# Antibody edits against a PQQ enzyme-like repeat protein

The target is a PQQ enzyme-like repeat protein from Sulfurisoma sediminicola.

Target sequence: MFMFLLLDTRTGQITQVQWNIETEKRFTEPLNLKPLVADGKPGRFTLYPTQNVYTFILLDQVSGNSWQVQWGKNPLITPIN

Starting antibody Fv, with heavy chain (HC) and light chain (LC) each numbered sequentially: VH: QVQLVQSGAEVKKPGSSVKVSCKASGGSIDNYDISWVRQAPGQGLEWMGWIIPMLDETNYAQKFQGRVIITADESSNTAYMELNSLKSEDTAVYYCAKFMMIPEGTAVIRFYAAFGIWGQGTMVTVSS VL: DIVLTQTPLSLPVSLGDQASISCRSSQSLVNILGDNSLHWYLQKPGQSPKLLIYKVSNRASGVPDRFSGSGSGTDFTLKISRVEAEDLGVYFCSQLSEGDTVTFGAGTKLELK

The predicted pose of the binder on its target:
């Protein structure tokens, strides 16, 4: 079983993707439904891993804003600053 | 360093059930992804199943499907393995083991590699 | 349904010998990332198994460099360049690949002649 975070670098939208060799165990789930910015360009948003395997930092490289991203059964995107 | 401490040895009668606990202590516990493995006397290692609480997922080896229940209490960092309808061939040492996850690149890839930390084992003896 | 076949099942040695243990998989262990999901454990008498090598050739923390792993696809080898008394015990290969299941080889007992 493999887990991926798919980031739209223009909007900051994140989708968690579960891959498995068994097709019925594959799924996708969006973490945030709305774009974080209206006028994003490719490369504006970046994900950084942390020491917690279930937690990432999302950075808006234009504004300097950041969010804590938790993936899994109860996904959550929470502003840090 | 994280350590896994299991509950004590048990003697059970055929047809009964056993519930073994596995508590993590020390270090930073960010996840409680646990696998259970048993070893009959003089035999090799046999995987029973795993739990991944952050994904709300469990998976059991086919041999144990319907007889094993693996649970976790994230608030106490404790996992449990319950084996029902015990038979004499279930006499074994039962181990819990923590996954070592190895992320690859920046596109968050989670896969379960090896078992990096093992509990001390719990002897379960099933006899009439 | 991946079967791991270890050979030999018993390996008598003298201290200082080179030892070589084989693990063969019924299916390729190459995952979607191109890694081989094959691991080695050592179980000393009266102890829990301990991780020795992960992903074919990576030594776990604290494992001496006299241990090395190699192979790909279906054929894998663990080598010990000079056997020491603390290396005696049972060696297991294991896989956790894309099928969500874990399998172990039957084990190879490294023992003194």
């Amino acid at each position: 079983m493999f887990m991926f975070l798919l980031l739209d670098t223009r909007t900051g939208q994140i989708t968690q993707v579960q891959w498995n060799i068994e097709t019925e165990k594959r799924f996708t789930e969006p973490l945030n439904l709305k774009p974080l910015v209206a006028d994003g360009k490719p490369g504006r948003f970046t994900l950084y891993p942390t020491q917690n395997v279930y937690t990432f930092i999302l950075l808006d490289q234009v504004s300097g804003n950041s969010w804590q991203v938790q993936w899994g059964k109860n996904p959550l995107i929470t502003p840090i600053n | 360093q994280v350590q896994l401490v299991q509950s004590g040895a048990e003697v059970k009668k055929p047809g009964s059930s056993v519930k073994v606990s596995c508590k993590a202590s020390g270090g930073s516990i960010d996840n409680y992804d646990i696998s259970w493995v048993r070893q009959a006397p003089g035999q090799g290692l046999e995987w029973m199943g795993w739990i991944i609480p952050m994904l709300d997922e469990t998976n059991y080896a086919q041999k144990f499907q319907g007889r094993v229940i693996i649970t976790a209490d994230e608030s106490s960092n404790t996992a449990y393995m319950e084996l029902n309808s015990l038979k004499s061939e279930d006499t074994a040492v039962y181990y819990c083991a923590k996954f070592m996850m190895i992320p690859e690149g920046t596109a968050v890839i989670r896969f379960y590699a090896a078992f990096g930390i093992w509990g001390q084992g719990t002897m379960v003896t099933v006899s009439s | 349904d991946i079967v791991l076949t270890q050979t030999p099942l018993s390996l008598p040695v003298s201290l200082g010998d080179q030892a070589s243990i084989s693990c063969r998989s019924s299916q390729s262990l190459v995952n979607i990332l191109g890694d081989n999901s094959l691991h080695w454990y050592l179980q000393k008498p009266g102890q829990s198994p301990k991780l020795l090598i992960y992903k074919v050739s990576n030594r776990a923390s604290g494992v001496p460099d006299r241990f090395s792993g190699s192979g790909s696809g279906t054929d894998f080898t663990l080598k010990i360049s000079r056997v020491e008394a603390e290396d005696l015990g049972v060696y297991f290969c294991s896989q956790l690949s894309e099928g969500d299941t874990v399998t172990f080889g039957a084990g190879t007992k490294l023992e003194l002649k």

Every structure and binding effect here is a computed estimate, and none has been measured.

## The heavy-chain loops and their neighbours

Q: What is the predicted outcome of HC aspartate 30 to isoleucine, with HC arginine 110 to leucine, for complex formation?

A: It is predicted to be about unaffected, so the starting design remains the baseline. In CDR-H3, HC Arg110 only grazes the target, whereas leucine packs against target Met3, Phe56 and Trp71 and forms a backbone hydrogen bond with Met3. In CDR-H1, however, the contacts of HC residue 30 with target Asn52 and HC Asn31 with target Tyr54 disappear. Gains and losses may cancel.

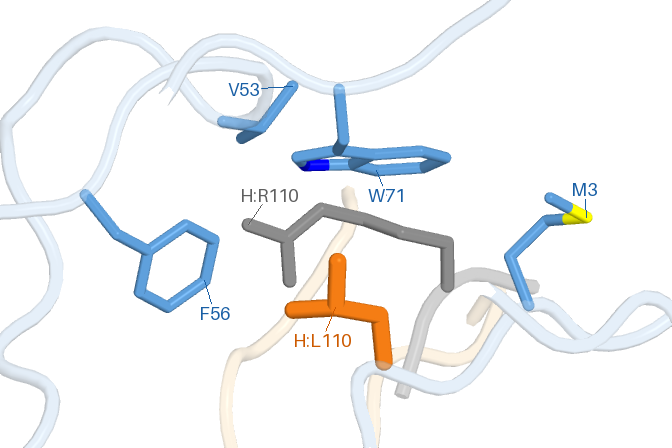
HC arginine 110 to leucine near target Met3, Val53, Phe56 and Trp71, with the old side chain gray, the new one orange and target residues blue. The close-ups each come from a single predicted structure, whose polar contacts are dashed; the discussion ignores those that don't recur across predictions.

Q: How does HC glutamate 57 to aspartate, with HC valine 108 to isoleucine, alter recognition of the target?

A: Modelled recognition is essentially unchanged, and the baseline stays. The shorter acid in CDR-H2 loses its hydrogen bond to target Gln18, while the larger isoleucine in CDR-H3 settles against target Phe4, which valine only brushes. This looks like an even trade.

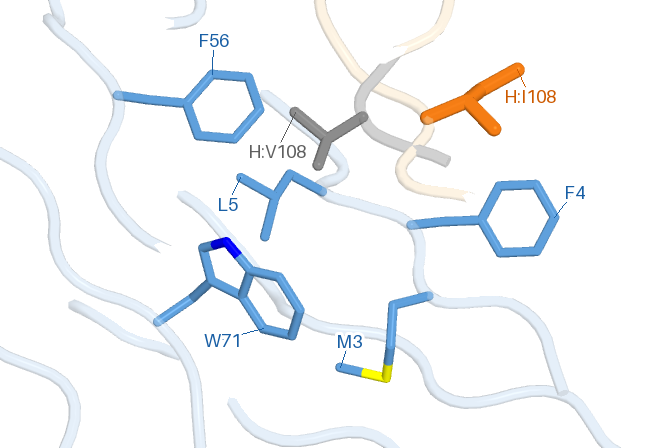
HC valine 108 to isoleucine, with target Met3, Phe4, Leu5, Phe56 and Trp71.

Q: How does HC leucine 55 to tyrosine, with HC tyrosine 112 to serine, rate as a modification?

A: Very harmful to predicted binding, and the pair is dropped. HC Leu55 in CDR-H2 rests against target Met1 and Trp71, while HC Tyr112 in CDR-H3 has no stable target contact. The edited antibody cannot be placed reliably on the target, so its contacts are unknown. A ring may be too bulky at HC 55, or serine may undersupport CDR-H3.

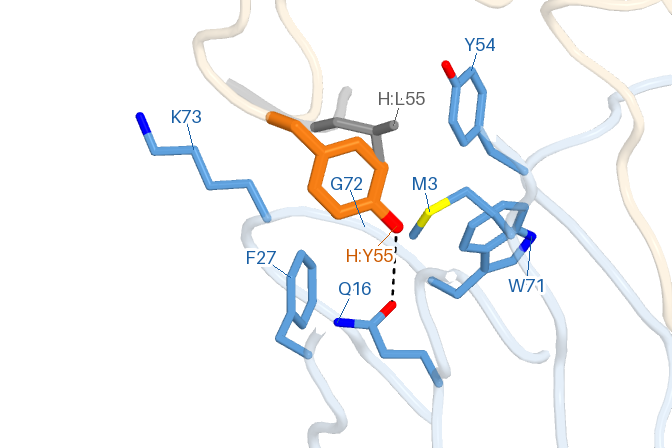
HC leucine 55 to tyrosine, with target residues including Met3, Tyr54, Trp71, Gly72 and Lys73.

Q: Does HC glutamate 57 to asparagine, with HC tyrosine 112 to leucine, improve binding?

A: Yes, in the prediction, and this design becomes the baseline. HC Asn57 gives up the hydrogen bond to target Gln18, and HC Leu112, like the tyrosine, has no lasting target contact. The gains lie elsewhere: HC Leu55 and Met101 pack against target Tyr54, and HC Phe111 forms a backbone hydrogen bond with target Met1. The loops may seat better, though neither edit can be credited alone.

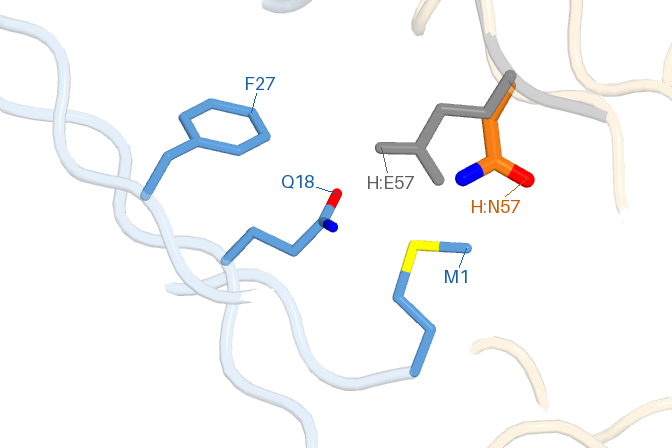
HC glutamate 57 to asparagine, with target Met1, Gln18 and Phe27.

Q: What is the likely effect of HC leucine 55 to alanine, with LC aspartate 100 to leucine?

A: A large predicted loss in binding, so neither is kept. HC Leu55 lies against target Tyr54, Trp71 and Gly72, and LC Asp100 in CDR-L3 hydrogen-bonds to target Asn20 and the Met1 backbone. No dependable bound arrangement emerges for the variant. Alanine offers less packing surface and leucine has no hydrogen-bonding side chain, so either could be responsible.

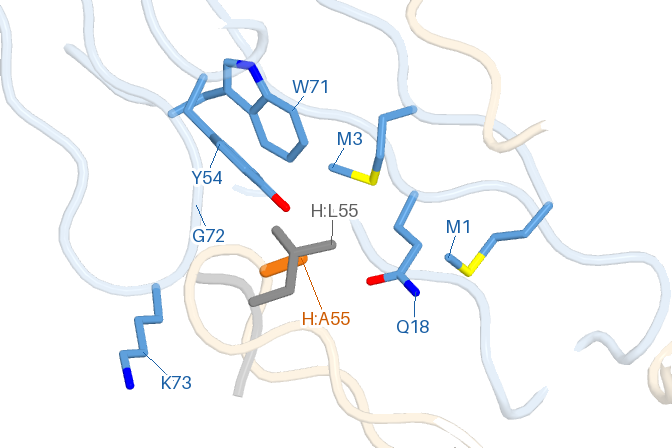
HC leucine 55 to alanine, with target residues including Met1, Tyr54, Trp71 and Gly72.

Q: Is binding preserved with HC proline 103 to valine?

A: It is predicted to be preserved and improved, making this the new baseline. The CDR-H3 proline touches only target Pro49. Valine keeps that contact and adds target Val53 and Phe56, while HC Ala107 gains packing against target Leu5. The benefit belongs to this lone edit, probably because a branched nonpolar side chain covers more of the hydrophobic patch.

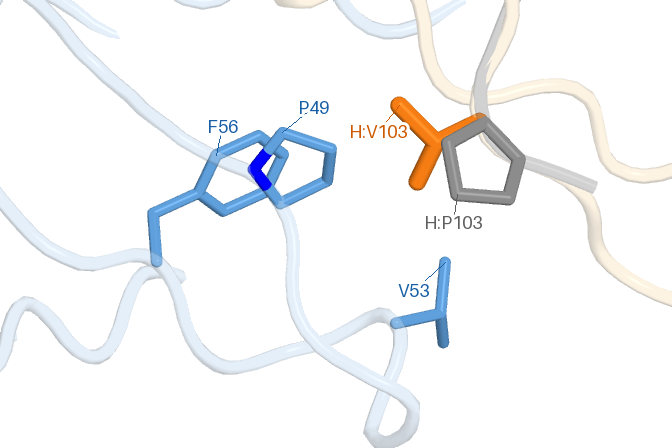
HC proline 103 to valine, with target Pro49, Val53 and Phe56.

## Around the target's first strand

Q: What is predicted for complex formation with LC leucine 33 to phenylalanine and LC glutamate 98 to tryptophan?

A: It is predicted to be strongly disfavoured, and the baseline stands. LC Phe33 in CDR-L1 adds target Phe4 to its contact with Phe2. But in CDR-L3, LC Trp98 loses the glutamate's packing against target Trp19 and its backbone hydrogen bond with Ile21. HC Phe111 also loses its bond to target Met1. The added bulk may displace neighbouring loops.

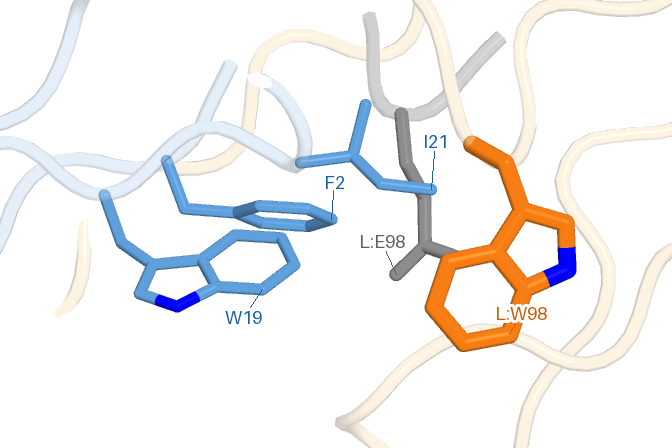
LC glutamate 98 to tryptophan, with target Phe2, Trp19 and Ile21.

Q: How does HC alanine 107 to lysine, with LC leucine 96 to tyrosine, alter recognition?

A: Predicted recognition worsens, so both are discarded. HC Lys107 keeps the backbone hydrogen bond with target Leu5 but loses alanine's packing there, suggesting that a long charged side chain fits poorly. In CDR-L3, LC Leu96 hardly reaches target Met1, whereas tyrosine hydrogen-bonds to its backbone. LC Asp100 meanwhile lets go of Met1 and forms a salt bridge with target Lys25, so the new bond merely replaces an old one.

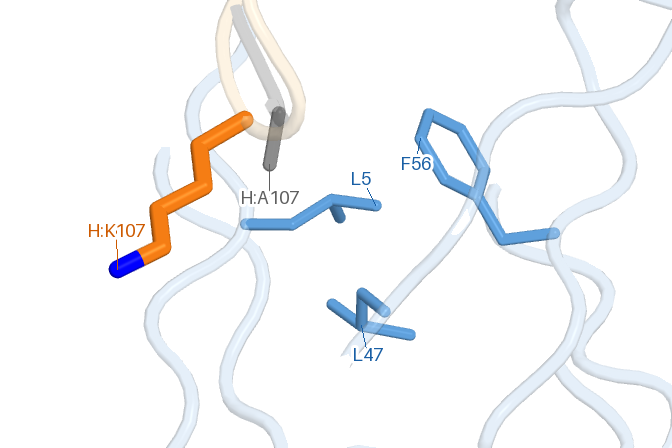
HC alanine 107 to lysine, with target Leu5, Leu47 and Phe56.

Q: How does HC aspartate 30 to asparagine, with HC arginine 110 to phenylalanine, rate?

A: Harmful, most likely, to modelled binding, and the baseline is retained. HC Asn30 loses the contact with target Asn52. HC Arg110 by now packs against target Phe2, which phenylalanine only skims. Both positions lose contact, and an aromatic ring does not automatically pair with a nearby one.

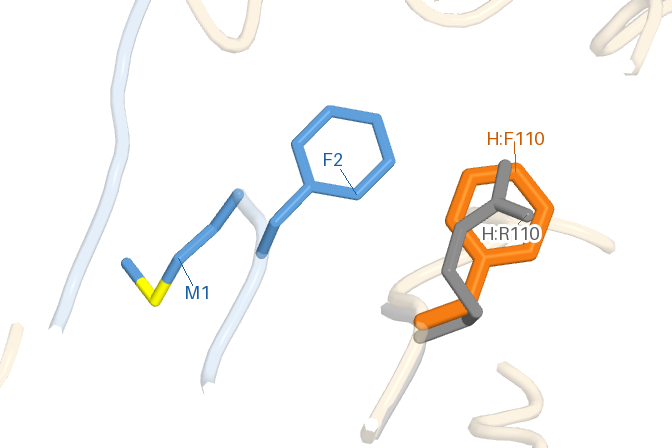
HC arginine 110 to phenylalanine, with target Met1 and Phe2.

Q: Does HC valine 108 to isoleucine, with LC asparagine 31 to leucine, improve binding?

A: No, predicted binding is far worse, and the pair is rejected. HC 108 still packs against target Phe4, and LC 31 in CDR-L1 against target Phe2. Elsewhere, HC Leu55 leaves target Tyr54 and LC Glu98 loses its backbone bond with target Ile21. The isoleucine appears in an earlier neutral design, which casts some suspicion on the LC edit, but the local contacts do not explain so large a drop.

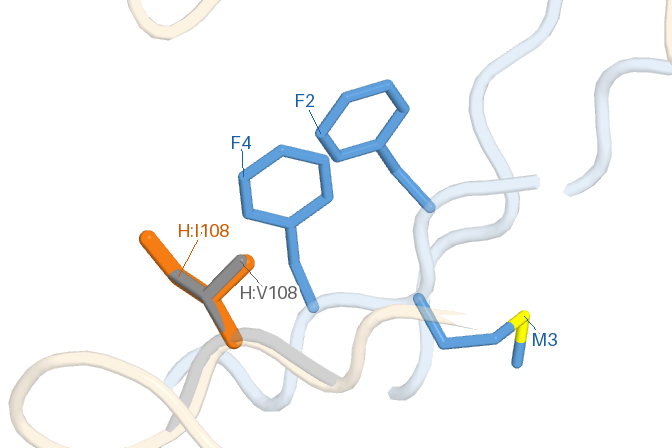
HC valine 108 to isoleucine, with target Phe2, Met3 and Phe4.

## The surfaces by target Tyr54 and Trp19

Q: What is the likely effect of HC aspartate 33 to alanine, with LC glutamate 98 to leucine?

A: Likely a loss in computed binding, leaving the baseline in place. Alanine removes the hydrogen bond and packing between HC 33 and target Tyr54, and the other CDR-H1 contacts fall away too. LC Leu98 holds on to target Ile21 but, like tryptophan before it, loses Trp19. Either change could account for the decline.

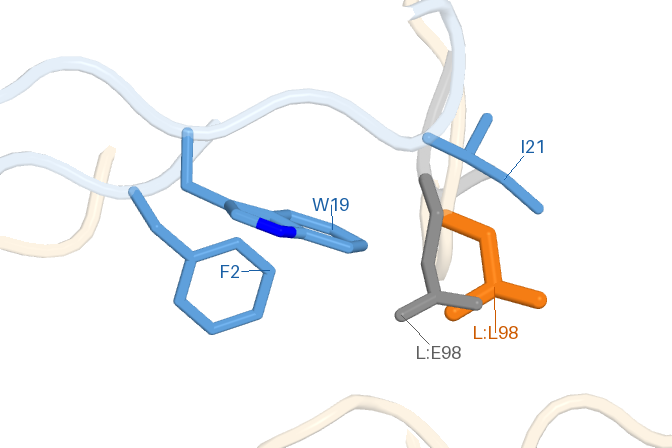
LC glutamate 98 to leucine, with target Phe2, Trp19 and Ile21.

Q: Is binding preserved with HC phenylalanine 111 to tyrosine?

A: No, it is predicted to fall, so phenylalanine stays. This CDR-H3 ring sits among target Met1, Met3 and Trp71. Tyrosine gains a hydrogen bond to target Tyr54 but loses Met3, and HC Leu55 stops packing against Tyr54. In this largely nonpolar site, the hydroxyl seems to cost more in fit than its bond repays.

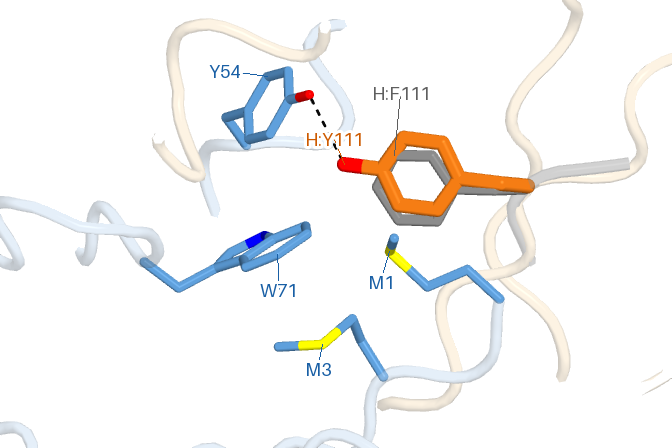
HC phenylalanine 111 to tyrosine, with target Met1, Met3, Tyr54 and Trp71.

Q: What is predicted for complex formation with HC isoleucine 52 to leucine and HC proline 53 to isoleucine?

A: It is predicted to be disfavoured, and neither CDR-H2 edit is kept. HC 52 still packs against target Met1, and the HC 53 backbone still hydrogen-bonds to target Lys73. The contacts offer no explanation, although proline's rigidity may help shape the loop.

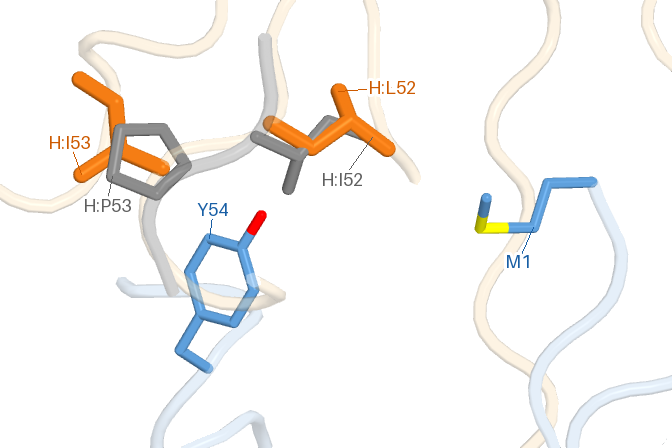
HC isoleucine 52 to leucine and HC proline 53 to isoleucine, with target Met1 and Tyr54.

Q: How does HC aspartate 30 to histidine, with LC isoleucine 32 to valine, alter recognition?

A: Recognition worsens in the model, so the baseline holds. HC His30 loses target Asn52, and HC Asp33 no longer packs against target Tyr54. In CDR-L1, LC Val32 touches the same target rings as isoleucine, Phe2 and Trp19, but may fill the space less fully.

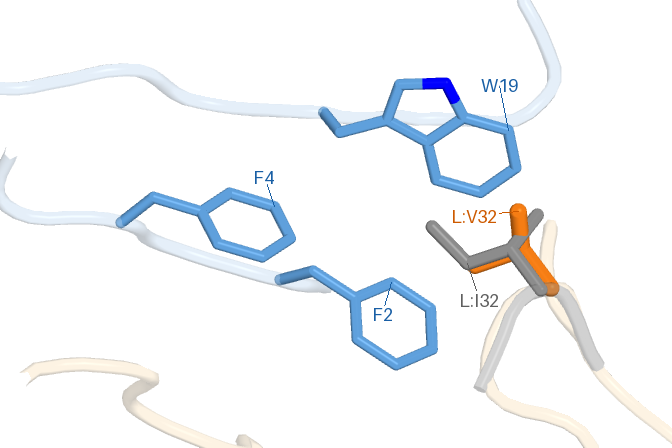
LC isoleucine 32 to valine, with target Phe2, Phe4 and Trp19.

## Where CDR-H3 and the light chain meet the target

Q: How does HC arginine 110 to serine, with LC asparagine 31 to aspartate, rate?

A: Most likely harmful to predicted binding, and both are set aside. Each position still touches target Phe2, as HC Phe111 now does, while HC Leu55 loses target Tyr54. The cause is unclear, though serine offers less surface and aspartate puts a negative charge beside a nonpolar ring.

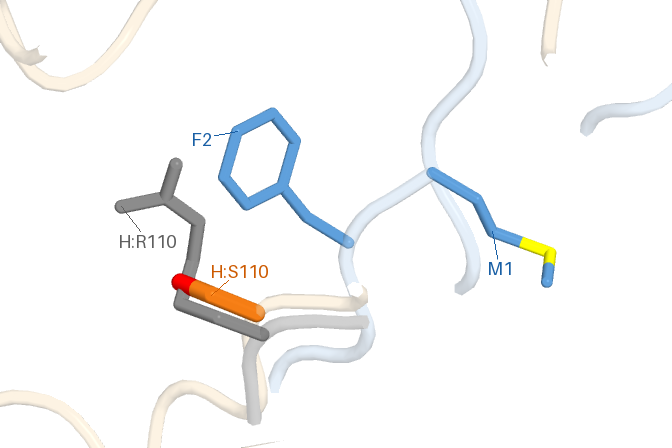
HC arginine 110 to serine, with target Met1 and Phe2.

Q: Does LC isoleucine 32 to arginine, with LC glycine 99 to leucine, improve binding?

A: No, it makes predicted binding much worse, and the baseline is unchanged. LC Arg32 keeps target Trp19 but loses Phe2. In CDR-L3, leucine packs against target Ile21, which glycine scarcely touches. Yet HC Leu55, Ile109 and Phe111 each lose a contact, suggesting that the new charge or bulk shifts the wider interface.

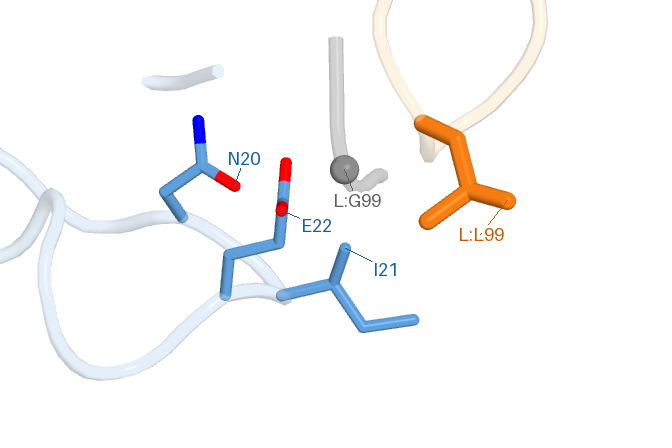
LC glycine 99 to leucine, with target Asn20, Ile21 and Glu22.

Q: What is the likely effect of HC aspartate 33 to alanine, with HC isoleucine 109 to valine?

A: Likely a gain in predicted binding, and this becomes the baseline. CDR-H1 again loses its contacts, including the hydrogen bond to target Tyr54. HC Val109 keeps the backbone bond with target Met3 and packing against Phe56 and Trp71, while trading side-chain contact with Met3 and Leu5 for Val53. LC Ile32 and Leu33 now reach target Phe4. The smaller residues may allow closer seating, but since HC Ala33 also appears in a poorer design, its own contribution is uncertain.

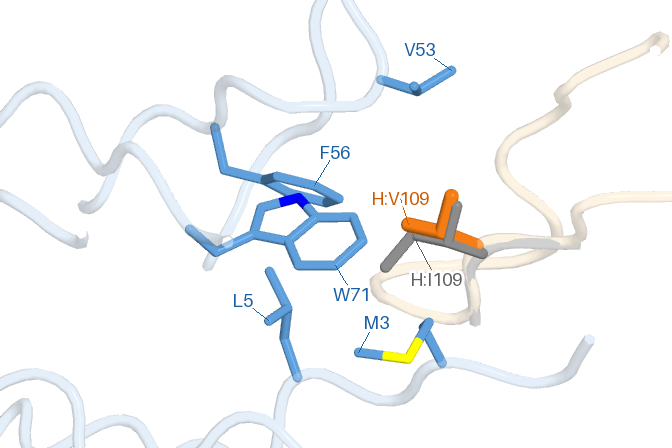
HC isoleucine 109 to valine, with target Met3, Leu5, Val53, Phe56 and Trp71.

Q: Is binding preserved with HC proline 53 to arginine and LC isoleucine 32 to leucine?

A: No, predicted binding is reduced, so neither is carried forward. HC Arg53 retains the backbone hydrogen bond to target Lys73 but brings two positive charges close together. LC Leu32 keeps target Phe4 and Trp19 while losing Phe2. Repulsion, lost proline rigidity and altered shape could all contribute.

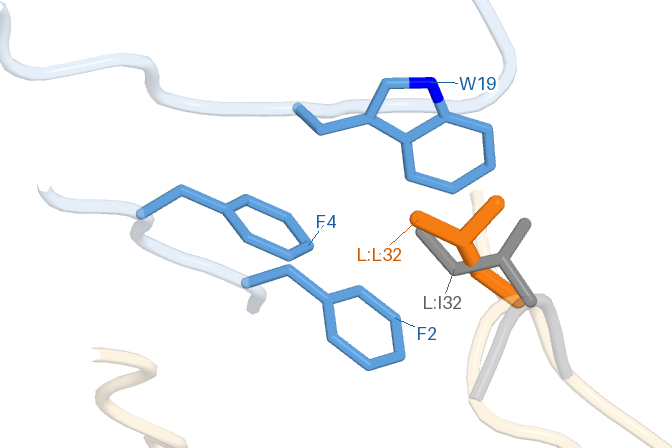
LC isoleucine 32 to leucine, with target Phe2, Phe4 and Trp19.

## The whole interface

The best design carries HC aspartate 33 to alanine, glutamate 57 to asparagine, proline 103 to valine, isoleucine 109 to valine and tyrosine 112 to leucine, with the LC unchanged. Its interface is confidently modelled, and it is predicted to bind far better than the start.

Final sequence: VH: QVQLVQSGAEVKKPGSSVKVSCKASGGSIDNYAISWVRQAPGQGLEWMGWIIPMLDNTNYAQKFQGRVIITADESSNTAYMELNSLKSEDTAVYYCAKFMMIVEGTAVVRFLAAFGIWGQGTMVTVSS VL: DIVLTQTPLSLPVSLGDQASISCRSSQSLVNILGDNSLHWYLQKPGQSPKLLIYKVSNRASGVPDRFSGSGSGTDFTLKISRVEAEDLGVYFCSQLSEGDTVTFGAGTKLELK

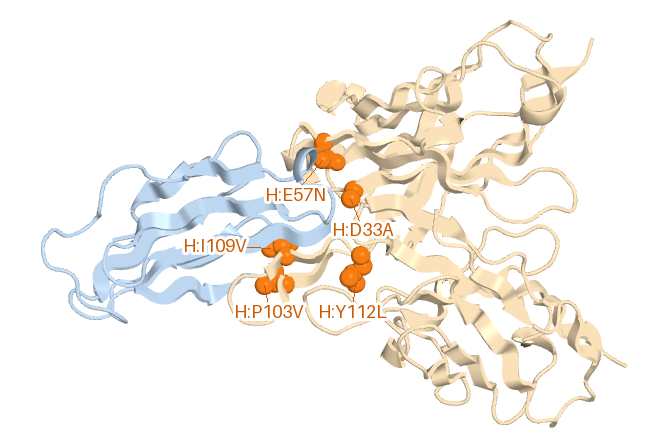
The final complex, with the target pale blue, the binder pale orange and side chains that differ from the start as orange spheres.

The predictions favour a CDR-H3 that runs along the target's first strand, with HC 107, 109 and 111 making backbone hydrogen bonds to target Leu5, Met3 and Met1. Compact nonpolar side chains suit this face: valines at HC 103 and 109 against target Val53 and Phe56, alanine at HC 107, and phenylalanine at HC 111. In CDR-H2, the favoured designs keep HC Pro53 by target Lys73 and HC Leu55 against target Tyr54 and Trp71. Contacts from CDR-H1 appear dispensable.

On the LC, they favour Asn31, Ile32 and Leu33 over the target's aromatic patch of Phe2, Phe4 and Trp19, with Glu98, Gly99 and Asp100 meeting target Met1 and the stretch from Trp19 to Lys25.

The clearest thing to avoid is a hydroxyl on the HC 111 ring. Evidence from paired edits also argues against positive charge at HC 53, HC 107 or LC 32, extra bulk at LC 33, 98 or 99, and large size changes at HC 55. A new contact seems to help only when the surrounding packing and backbone bonds largely survive.